The site addressed here, on the protein component of ribonuclease P from Bacillota, asks a binder to handle charge and hydrophobic surface together. Lysines and arginines share it with an aspartate, aromatic rings and accessible backbone, spread over helices, strands and loops. The binder is an antibody Fv, whose heavy and light chains must find partners for the polar groups they bury while fitting against the nonpolar ones. All structures and binding effects below are computational predictions, with no experimental measurement behind them.

Target sequence: MNKDQTLRNNKEFRYVYDKGKSFANKYIVMFFIKNELGFNRVGFSTTKKLGNSVVRNKFKRRMKESYRLNKDKFKQGYDIVFLSRPSAKDIDYKSIESAILHLGKISKLLIKG

Starting Fv: VH: QVQLQESGPGLVKPSETLSLTCTVSGFSVEFSNWHWVRQAPGKGLEWLGVIRADGLTDYNTPFTSRLTISVDTSKNQFSLKLSSVTAADTAVYYCARLGVNYSLHWGQGTLVTVSS VL: EIVLTQSPDFQSVTPKEKVTITCRASQSVKKDLHWYQQKPDQSPKLLIKHASTLVSGIPSRFSGSGSGTDFTLTINSLEAEDAATYYCQQSYGLSTTFGQGTKLEIK

The predicted pose of the binder on its target:
């Protein structure tokens, strides 16, 4: 993903958390709000209860890769944050990808209706 | 319906730690930012800080060395600790969800008096 | 830090008159400026969000305008129940901040 397609600073994350809608499954919470850019910007975060910094960074990378491989399935024009939940500790990559796609479905952010 | 309720001691001695808890009902603390705001008697609203949905905190500059905000997801609560209090910290303390697009919620407020 | 300065600090107003309260930000907050009403012993109540959007359930005599650094809250035809303190709040910066407040009394 390009740097322009990522949320990077504290203000951007806080805005999405304050102003956006949220949807959750067992493993991941998704926050999103419409932007005016015509493309998505996506941020990835983990709760400290998920584990140490090695565990959290690995989980963050897996969420990012899962979104990157599936981004064409998502509607455009949104700022999105994916946040891991504590119960996501030790789940595998396929479970992370399934959780992200499920959030896209229940939030109606997937292109297919 | 989302509701916020502050709880904690109403009287704290100078130099001690002020500790308050906000109990959230009708909504999970995991799904929002949560704020603390105070109001000294006869004064305006002063934002203290926020804990983000991801557990990161941002504090108003004068409070960075004394303030800790934390969350307990098992009790659906978030908390404030303010160390080394003085009489200037006497105020009504509010917990709040300040998401103006979808919901804005304030607690009832609790007066904390700092007195020797 | 973004400082919000309200004017006036205090105003005593006759019922049915128009009231204007201003809020000036030390730097642009775009439209991320909100207005609250607070009555004694009550929590703040949101009146106007995003500079000009009236919150559901708030009387239409309240309106807001502005963007960037200069914002105005207007009460057309003041009623006795509008005696309160009014605050602007910005949600644009890294820290949210409030104006110092404007107290309205009824003559």
């Amino acid at each position: 993903m390009n740097k322009d397609q990522t949320l990077r600073n504290n203000k951007e994350f806080r805005y999405v958390y304050d102003k956006g809608k949220s949807f959750a499954n067992k493993y991941i919470v998704m926050f999103f709000i419409k932007n005016e850019l015509g493309f998505n910007r996506v941020g990835f975060s983990t709760t400290k209860k998920l584990g140490n910094s090695v565990v959290r960074n690995k989980f963050k990378r897996r969420m990012k890769e899962s979104y990157r491989l599936n981004k064409d399935k998502f509607k455009q024009g949104y700022d999105i944050v994916f946040l891991s939940r504590p119960s996501a500790k030790d789940i595998d990559y396929k479970s992370i990808e399934s959780a992200i796609l499920h959030l896209g479905k229940i939030s109606k952010l997937l292109i297919k209706g | 319906q989302v509701q916020l309720q502050e709880s904690g001691p109403g009287l704290v001695k100078p130099s001690e730690t002020l500790s308050l808890t906000c109990t959230v009902s009708g909504f999970s603390v995991e799904f929002s930012n949560w704020h603390w705001v105070r109001q000294a008697p006869g004064k305006g609203l002063e934002w203290l800080g926020v804990i983000r949905a991801d557990g990161l905190t941002d504090y108003n500059t004068p409070f960075t060395s004394r303030l800790t905000i934390s969350v307990d997801t098992s009790k659906n609560q978030f908390s404030l600790k303010l160390s080394s209090v003085t009489a200037a910290d006497t105020a009504v303390y509010y917990c709040a969800r300040l998401g103006v697009n979808y919901s804005l919620h304030w607690g009832q407020g609790t007066l904390v008096t700092v007195s020797s | 830090e973004i400082v919000l300065t309200q004017s006036p600090d205090f105003q005593s107003v006759t019922p049915k008159e128009k009231v204007t309260i201003t809020c000036r930000a030390s730097q642009s907050v775009k439209k991320d400026l909100h207005w609250y009403q607070q009555k004694p012993d009550q929590s703040p109540k949101l009146l106007i969000k995003h500079a000009s959007t009236l919150v559901s359930g708030i009387p239409s005599r309240f309106s807001g305008s502005g963007s960037g650094t200069d914002f105005t809250l207007t009460i057309n035809s003041l009623e006795a129940e509008d005696a309160a303190t009014y605050y602007c709040q910005q949600s644009y910066g890294l820290s949210t901040t409030f104006g110092q407040g404007t107290k309205l009394e009824i003559k």

Numbering is sequential along each chain rather than by an antibody scheme, and binder residues are labelled heavy or light. In the starting model, the heavy chain covers target Y17, D18 and the nearby strands and reaches target R85, while the light chain meets target K11, R14 and K19. Each mutant is built on and compared with the baseline, the best design up to that point.

The first mutant swaps E to D at heavy position 30 and is predicted to be very harmful. Heavy E30 forms a salt bridge with target R85, whereas the mutant cannot be placed reliably on the target. Aspartate keeps the charge but is one methylene shorter, so it may lack the reach needed in this particular pose. The starting design remains the baseline.

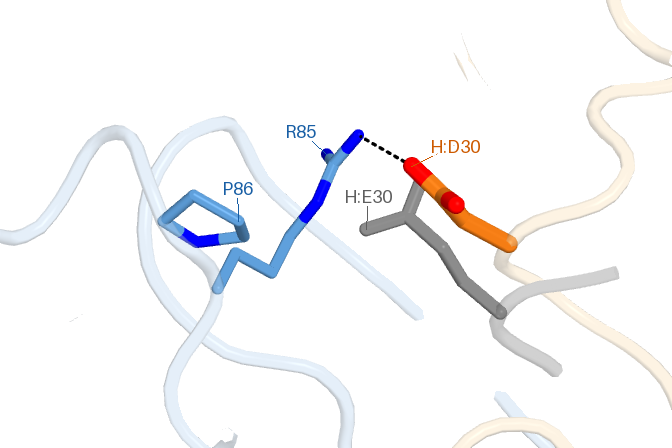
E to D at heavy position 30 beside target R85 and P86, with the old side chain in gray, the new one in orange and target residues in blue. In every panel, a dashed line is a polar contact in that particular model; only those that persist from model to model count as bonds in the text.

Pairing D to Y at heavy position 54 with L to E at light position 94 is predicted to impair binding severely. Heavy D54 hydrogen-bonds to target Y17 and S45 and lies against Y17 and L83. Light L94 rests on target K11, and its backbone bonds to target R14. No dependable pose emerges afterward. A bulky ring may not fit where the small carboxylate sits, though either swap could be responsible.

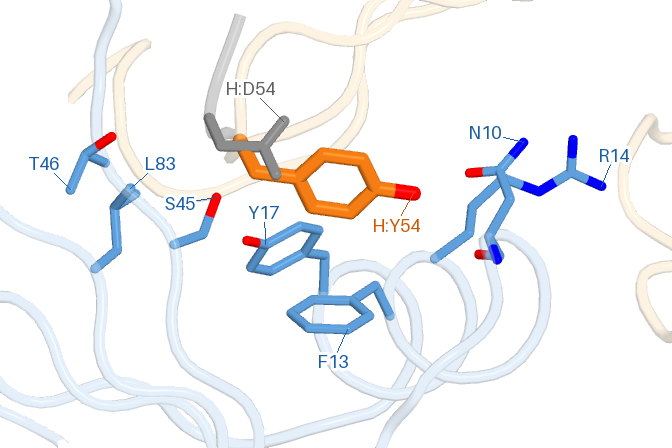
D to Y at heavy position 54, overlaid on the baseline pose, with target N10, R14, Y17, S45 and L83.

A mutant with G to W at heavy position 99 and S to Q at light position 91 underperforms in silico by a wide margin. Heavy G99 only grazes target D18, and light S91 hydrogen-bonds to target K19. Both swaps add bulk near these adjacent target residues, so crowding is plausible, but the new pose is too uncertain to show it.

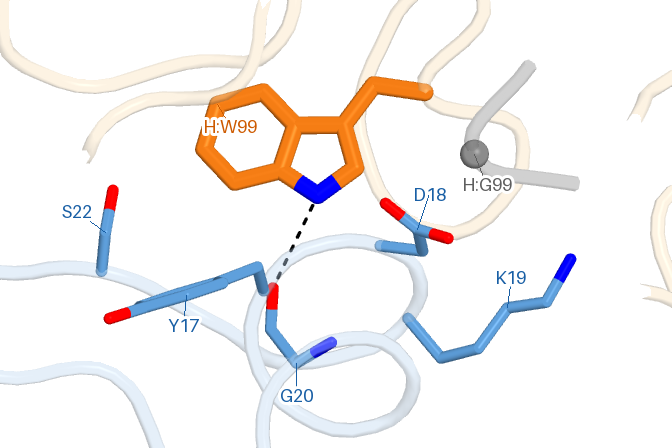
G to W at heavy position 99, with target Y17, D18, K19, G20 and S22.

G to L at heavy position 99, together with S to Y at light position 95, is predicted to be highly damaging. The original residues make only marginal contact, with target D18 and R14 respectively, and the mutant has no credible placement. Lost contacts therefore explain little, and one or both larger side chains may simply lack room.

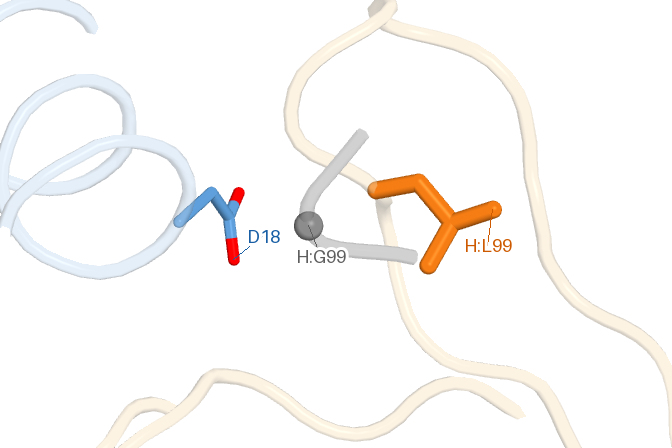
G to L at heavy position 99, next to target D18.

The single swap of D to S at light position 32 is predicted to be harmful. The salt bridge from light D32 to target K19 disappears, serine finds no lasting partner, and light S91 loses its hydrogen bond to the same lysine. Heavy D58 gains a salt bridge to target R14 and heavy L98 meets target D18, but these do not compensate. The aspartate probably both neutralizes the lysine and holds it in position for light S91.

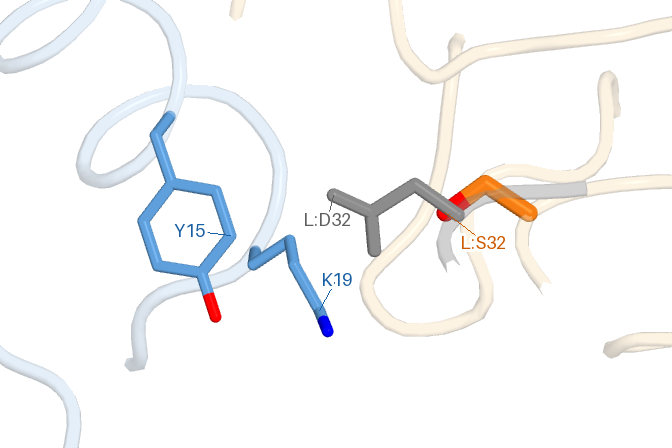
D to S at light position 32, with target Y15 and K19.

Combining F to M at heavy position 31 with N to S at heavy position 33 is predicted to improve binding greatly. Heavy F31 lies on target A24 and V29, whereas the methionine runs along target S22, F23 and A24 and makes a backbone hydrogen bond to S22. Heavy S33 retains the asparagine's hydrogen bond to target D18, gives up its packing against target Y17 and D18, and bonds to the backbone of target Y17 instead of R14.

The pose also shifts. Heavy R52 loses its bond to target N10 and settles against target R14 and D18, despite the like charge of the two arginines. Heavy V100 leaves target K19, and light L94 loses its backbone bond to target R14. A flexible side chain and a smaller one may let the first heavy loop seat better, although neither swap can be credited alone. Both enter the baseline.

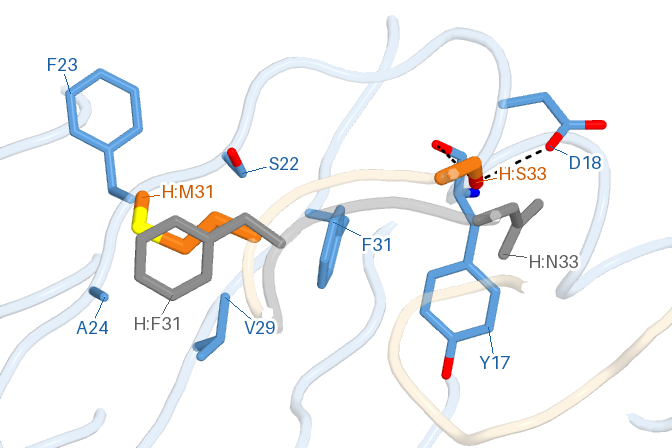
F to M at heavy position 31 and N to S at heavy position 33, with target Y17, D18, S22, F23, A24 and V29.

The next mutant carries M to Y at heavy position 31, A to M at heavy position 53 and T to G at heavy position 57, and it underperforms badly in silico. In the baseline, heavy M31 follows the target strand, heavy A53 sits against target Y17 and F31, and heavy T57 just brushes target R14. The mutant yields no trustworthy pose. Added bulk at heavy 31 or 53 could interfere, and glycine could loosen the second heavy loop.

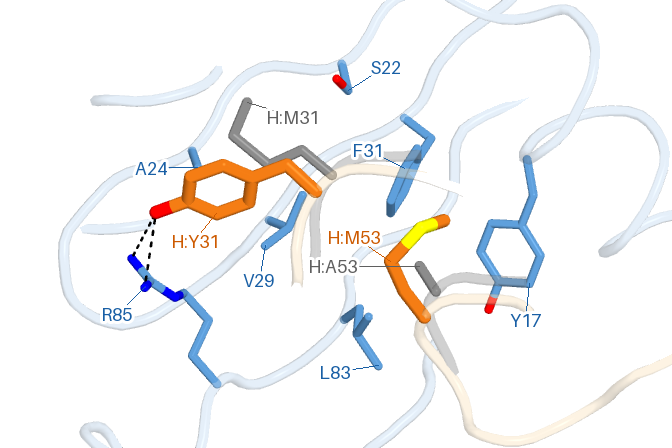
M to Y at heavy position 31 and A to M at heavy position 53, with target Y17, S22, A24, V29 and F31.

Swapping R to E at heavy position 52 and A to I at heavy position 53 is predicted to be very damaging. Heavy R52 lies against target R14, Y17 and D18 and forms a salt bridge with D18. Glutamate might relieve repulsion from the target arginine but would face the aspartate, while branched isoleucine might crowd the rings that heavy A53 touches. With no reliable model of the complex, both explanations remain inferences.

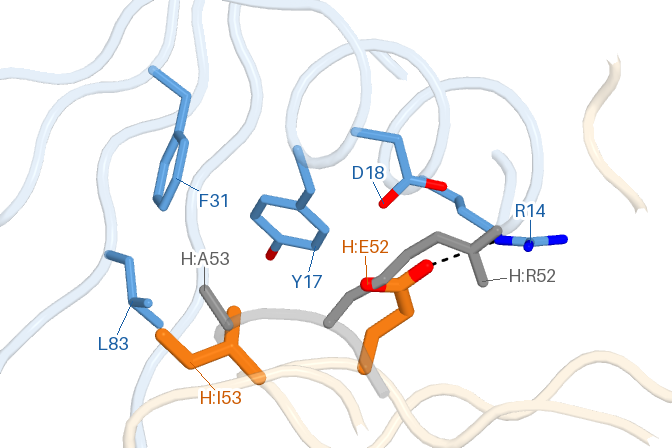
R to E at heavy position 52 and A to I at heavy position 53, with target R14, Y17, D18, F31 and L83.

On its own, M to Y at heavy position 31 is predicted to impair binding sharply. Tyrosine keeps the backbone bond to target S22, but it contacts target A24 and V29, as phenylalanine does, and gives up methionine's packing on target S22 and F23. Heavy Y102 also loses target K21, and light S91 loses a hydrogen bond to target K19. A rigid ring here appears to disturb the fit well beyond its own neighbors.

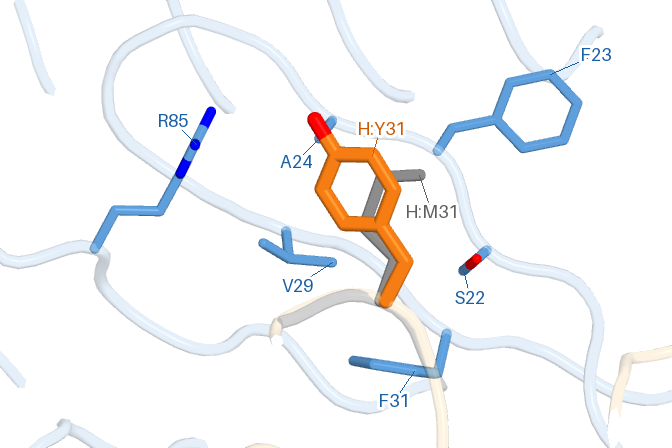
M to Y at heavy position 31, with target S22, F23, A24, V29, F31 and R85.

Together, S to D at heavy position 32, R to Y at heavy position 52 and Y to R at light position 92 are predicted to be strongly harmful. Heavy S32 scarcely reaches target F31, and light Y92 has no persistent contact in this baseline. The mutant's placement is unresolved. Removing the salt bridge from heavy R52 to target D18 is one possible cause, and adding a light-chain arginine near a basic surface is another.

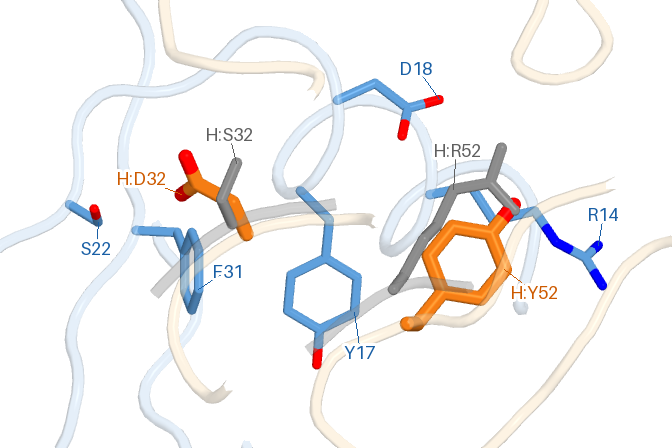
R to Y at heavy position 52 and S to D at heavy position 32, overlaid on the baseline pose, with target R14, Y17, D18, S22 and F31.

Applied to the current baseline, E to D at heavy position 30 is predicted to be helpful. Aspartate preserves the salt bridge with target R85, and neighboring heavy M31 gains contact with target V29. The same swap is very harmful in the starting model, which suggests that the pose adopted with heavy M31 and S33 suits a shorter acid. A swap's value can thus depend on its background. Heavy D30 is carried forward.

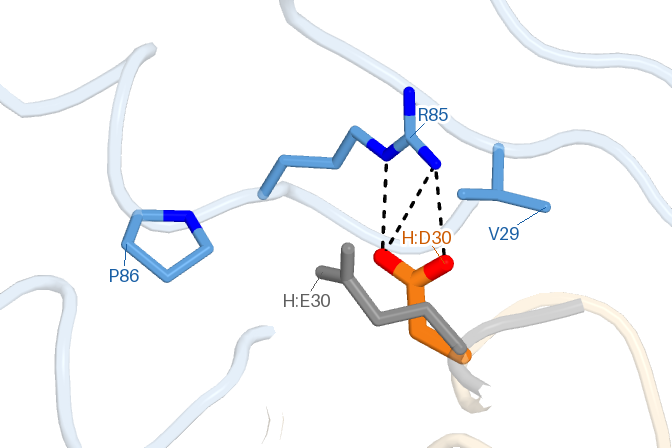
E to D at heavy position 30, with target V29, R85 and P86.

F to P at heavy position 27 with S to W at heavy position 33 greatly underperforms in silico. Heavy F27 only skims target S22, but heavy S33 bonds to target D18 and the backbone of target Y17. No convincing pose remains. Tryptophan probably cannot occupy the serine's small polar niche, and proline may also distort the loop.

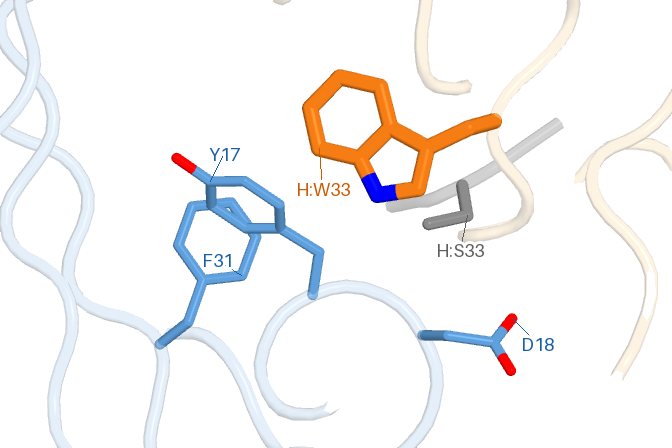
S to W at heavy position 33, with target Y17, D18 and F31.

A mutant combining A to P at heavy position 53, G to N at heavy position 99 and L to S at light position 94 outperforms the baseline in silico. Proline keeps alanine's contacts with target Y17 and F31. Where glycine hardly meets the target, heavy N99 hydrogen-bonds to the backbone of target D18 and G20 and lies against K19. Light S94 gives up leucine's packing on target K11 and R14, and heavy D54 loses target L83. The new backbone bonds plausibly outweigh these losses, though the asparagine is not tested alone. All three swaps join the baseline.

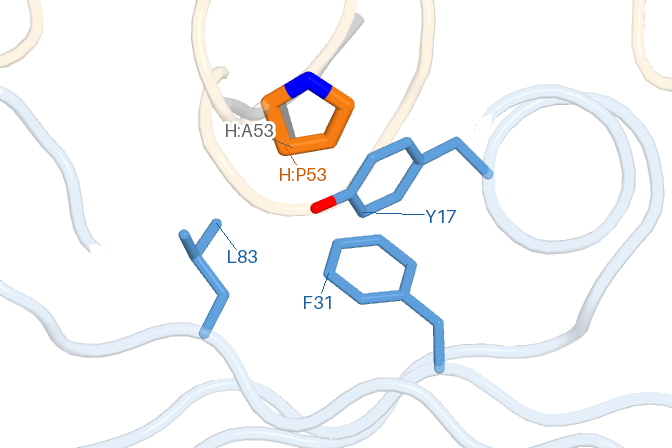
A to P at heavy position 53, with target Y17, F31 and L83.

Y to K at heavy position 102 is predicted to be harmless, leaving binding about unchanged. Tyrosine spans target K19, G20 and K21. Lysine keeps only K21 of these but adds a hydrogen bond to target S22, while heavy N99 gains contact with target D18. The exchange appears even, and the baseline retains tyrosine.

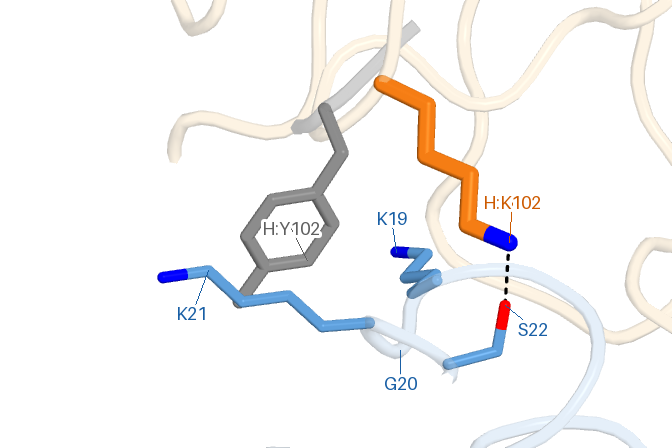
Y to K at heavy position 102, with target K19, G20, K21 and S22.

The combination of M to Q at heavy position 31, D to Q at heavy position 58 and S to D at light position 91 is predicted to be tolerated, with little net change. Heavy Q31 keeps the backbone bond to target S22 and adds a side-chain bond, but its packing shrinks to target A24. Heavy Q58 loses the salt bridge and packing with target R14, while light D91 turns a hydrogen bond with target K19 into a salt bridge. Bonds from heavy S33 to the target Y17 backbone and from heavy D54 to target Y17 and S45 also vanish. Gains and losses seem to cancel, and none of these swaps is kept.

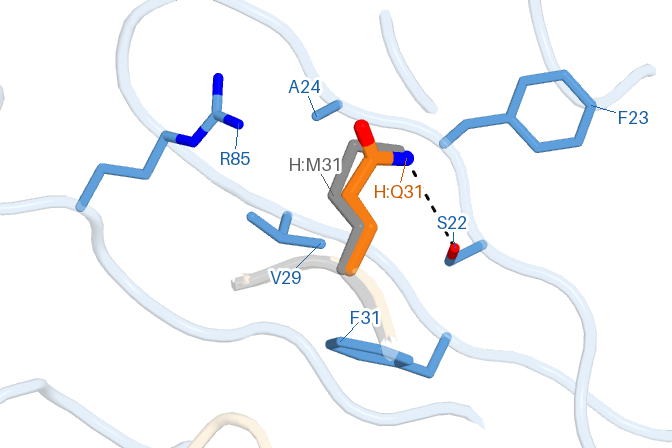
M to Q at heavy position 31, with target S22, F23, A24 and V29.

With P to G at heavy position 53, L to Q at heavy position 56 and N to L at heavy position 99, the Fv underperforms in silico. Glycine loses proline's contact with target Y17 and F31, and heavy L99 cannot make the asparagine's bonds to the target backbone. Heavy Q56 stays on target N10 and adds a bond to target R14. Elsewhere, heavy N101 loses its bond to the target K19 backbone, and heavy S33 and D58 lose packing on target D18 and R14, respectively. The added bond apparently cannot offset such widespread loosening.

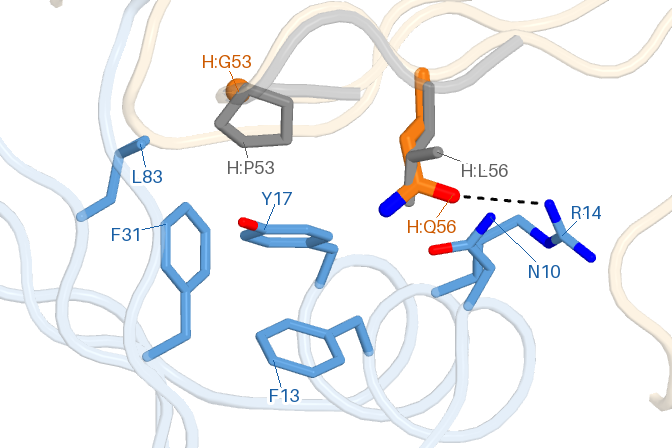
L to Q at heavy position 56 and P to G at heavy position 53, with target N10, R14, Y17, F31 and L83.

D to M at heavy position 30 alongside D to N at heavy position 58 is predicted to be severely damaging. The swaps remove the charges that pair with target R85 and R14, and the complex has no well-defined pose. Because a neutral residue at heavy 58 is tolerated in an earlier combination, heavy 30 is the likelier cause, although that earlier mutant also adds an acid elsewhere.

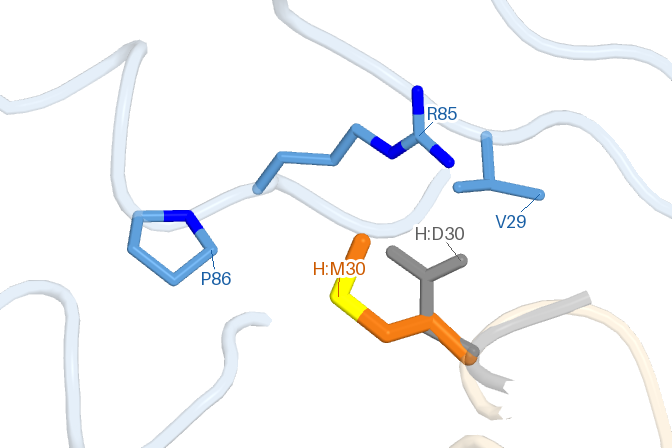
D to M at heavy position 30, overlaid on the baseline pose, with target V29, R85 and P86.

Introducing S to W at heavy position 33, P to L at heavy position 53 and S to Q at light position 94 is predicted to impair binding greatly. Heavy S33 and P53 both meet target Y17, whereas light S94 has only glancing contact with target R14 and D18. The mutant cannot be positioned with confidence, but overpacking around target Y17 would fit the other mutants that place bulky residues at heavy 33 or 53.

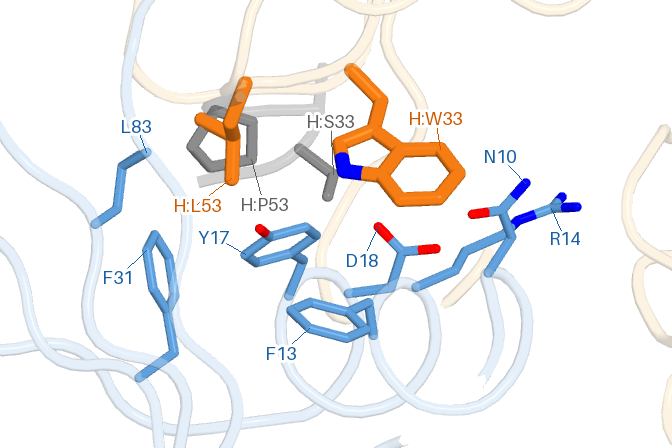
P to L at heavy position 53 and S to W at heavy position 33, with target R14, Y17, D18, F31 and L83.

The best design overall carries heavy D30, M31, S33, P53 and N99 with light S94. It far outperforms the starting Fv in silico, and its interface is predicted with confidence.

Final Fv: VH: QVQLQESGPGLVKPSETLSLTCTVSGFSVDMSSWHWVRQAPGKGLEWLGVIRPDGLTDYNTPFTSRLTISVDTSKNQFSLKLSSVTAADTAVYYCARLNVNYSLHWGQGTLVTVSS VL: EIVLTQSPDFQSVTPKEKVTITCRASQSVKKDLHWYQQKPDQSPKLLIKHASTLVSGIPSRFSGSGSGTDFTLTINSLEAEDAATYYCQQSYGSSTTFGQGTKLEIK

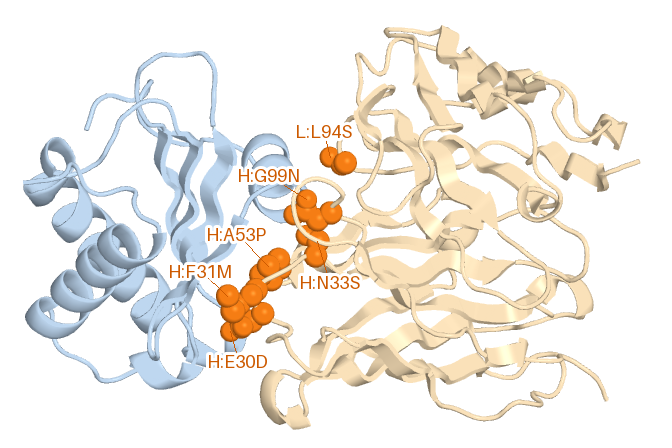
The whole final complex, with the target in pale blue, the binder in pale orange and side chains that differ from the start as orange spheres.

The predictions favor a binder that answers this target's charges individually. Light D32 pairs with target K19, supported by hydrogen bonds from light S91, and an acid at heavy 30 pairs with target R85, its preferred length depending on the pose. Heavy R52 bridges to target D18. Heavy D58 and D54 serve target R14 and the hydroxyls of target Y17 and S45, though their contacts seem replaceable by gains elsewhere. Along the target backbone, the favored residues are a flexible methionine at heavy 31, a small serine at heavy 33 and a hydrogen-bonding asparagine at heavy 99, while a compact proline or alanine at heavy 53 meets the target's aromatic rings. Most of these preferences rest on combined swaps. Heavy 102 accepts either tyrosine or lysine. The predictions argue most directly against tyrosine at heavy 31 and losing the acid at light 32, and more tentatively against bulky hydrophobic residues at heavy 33, 53, 54 or 99 and removing the charge at heavy 30 or 52.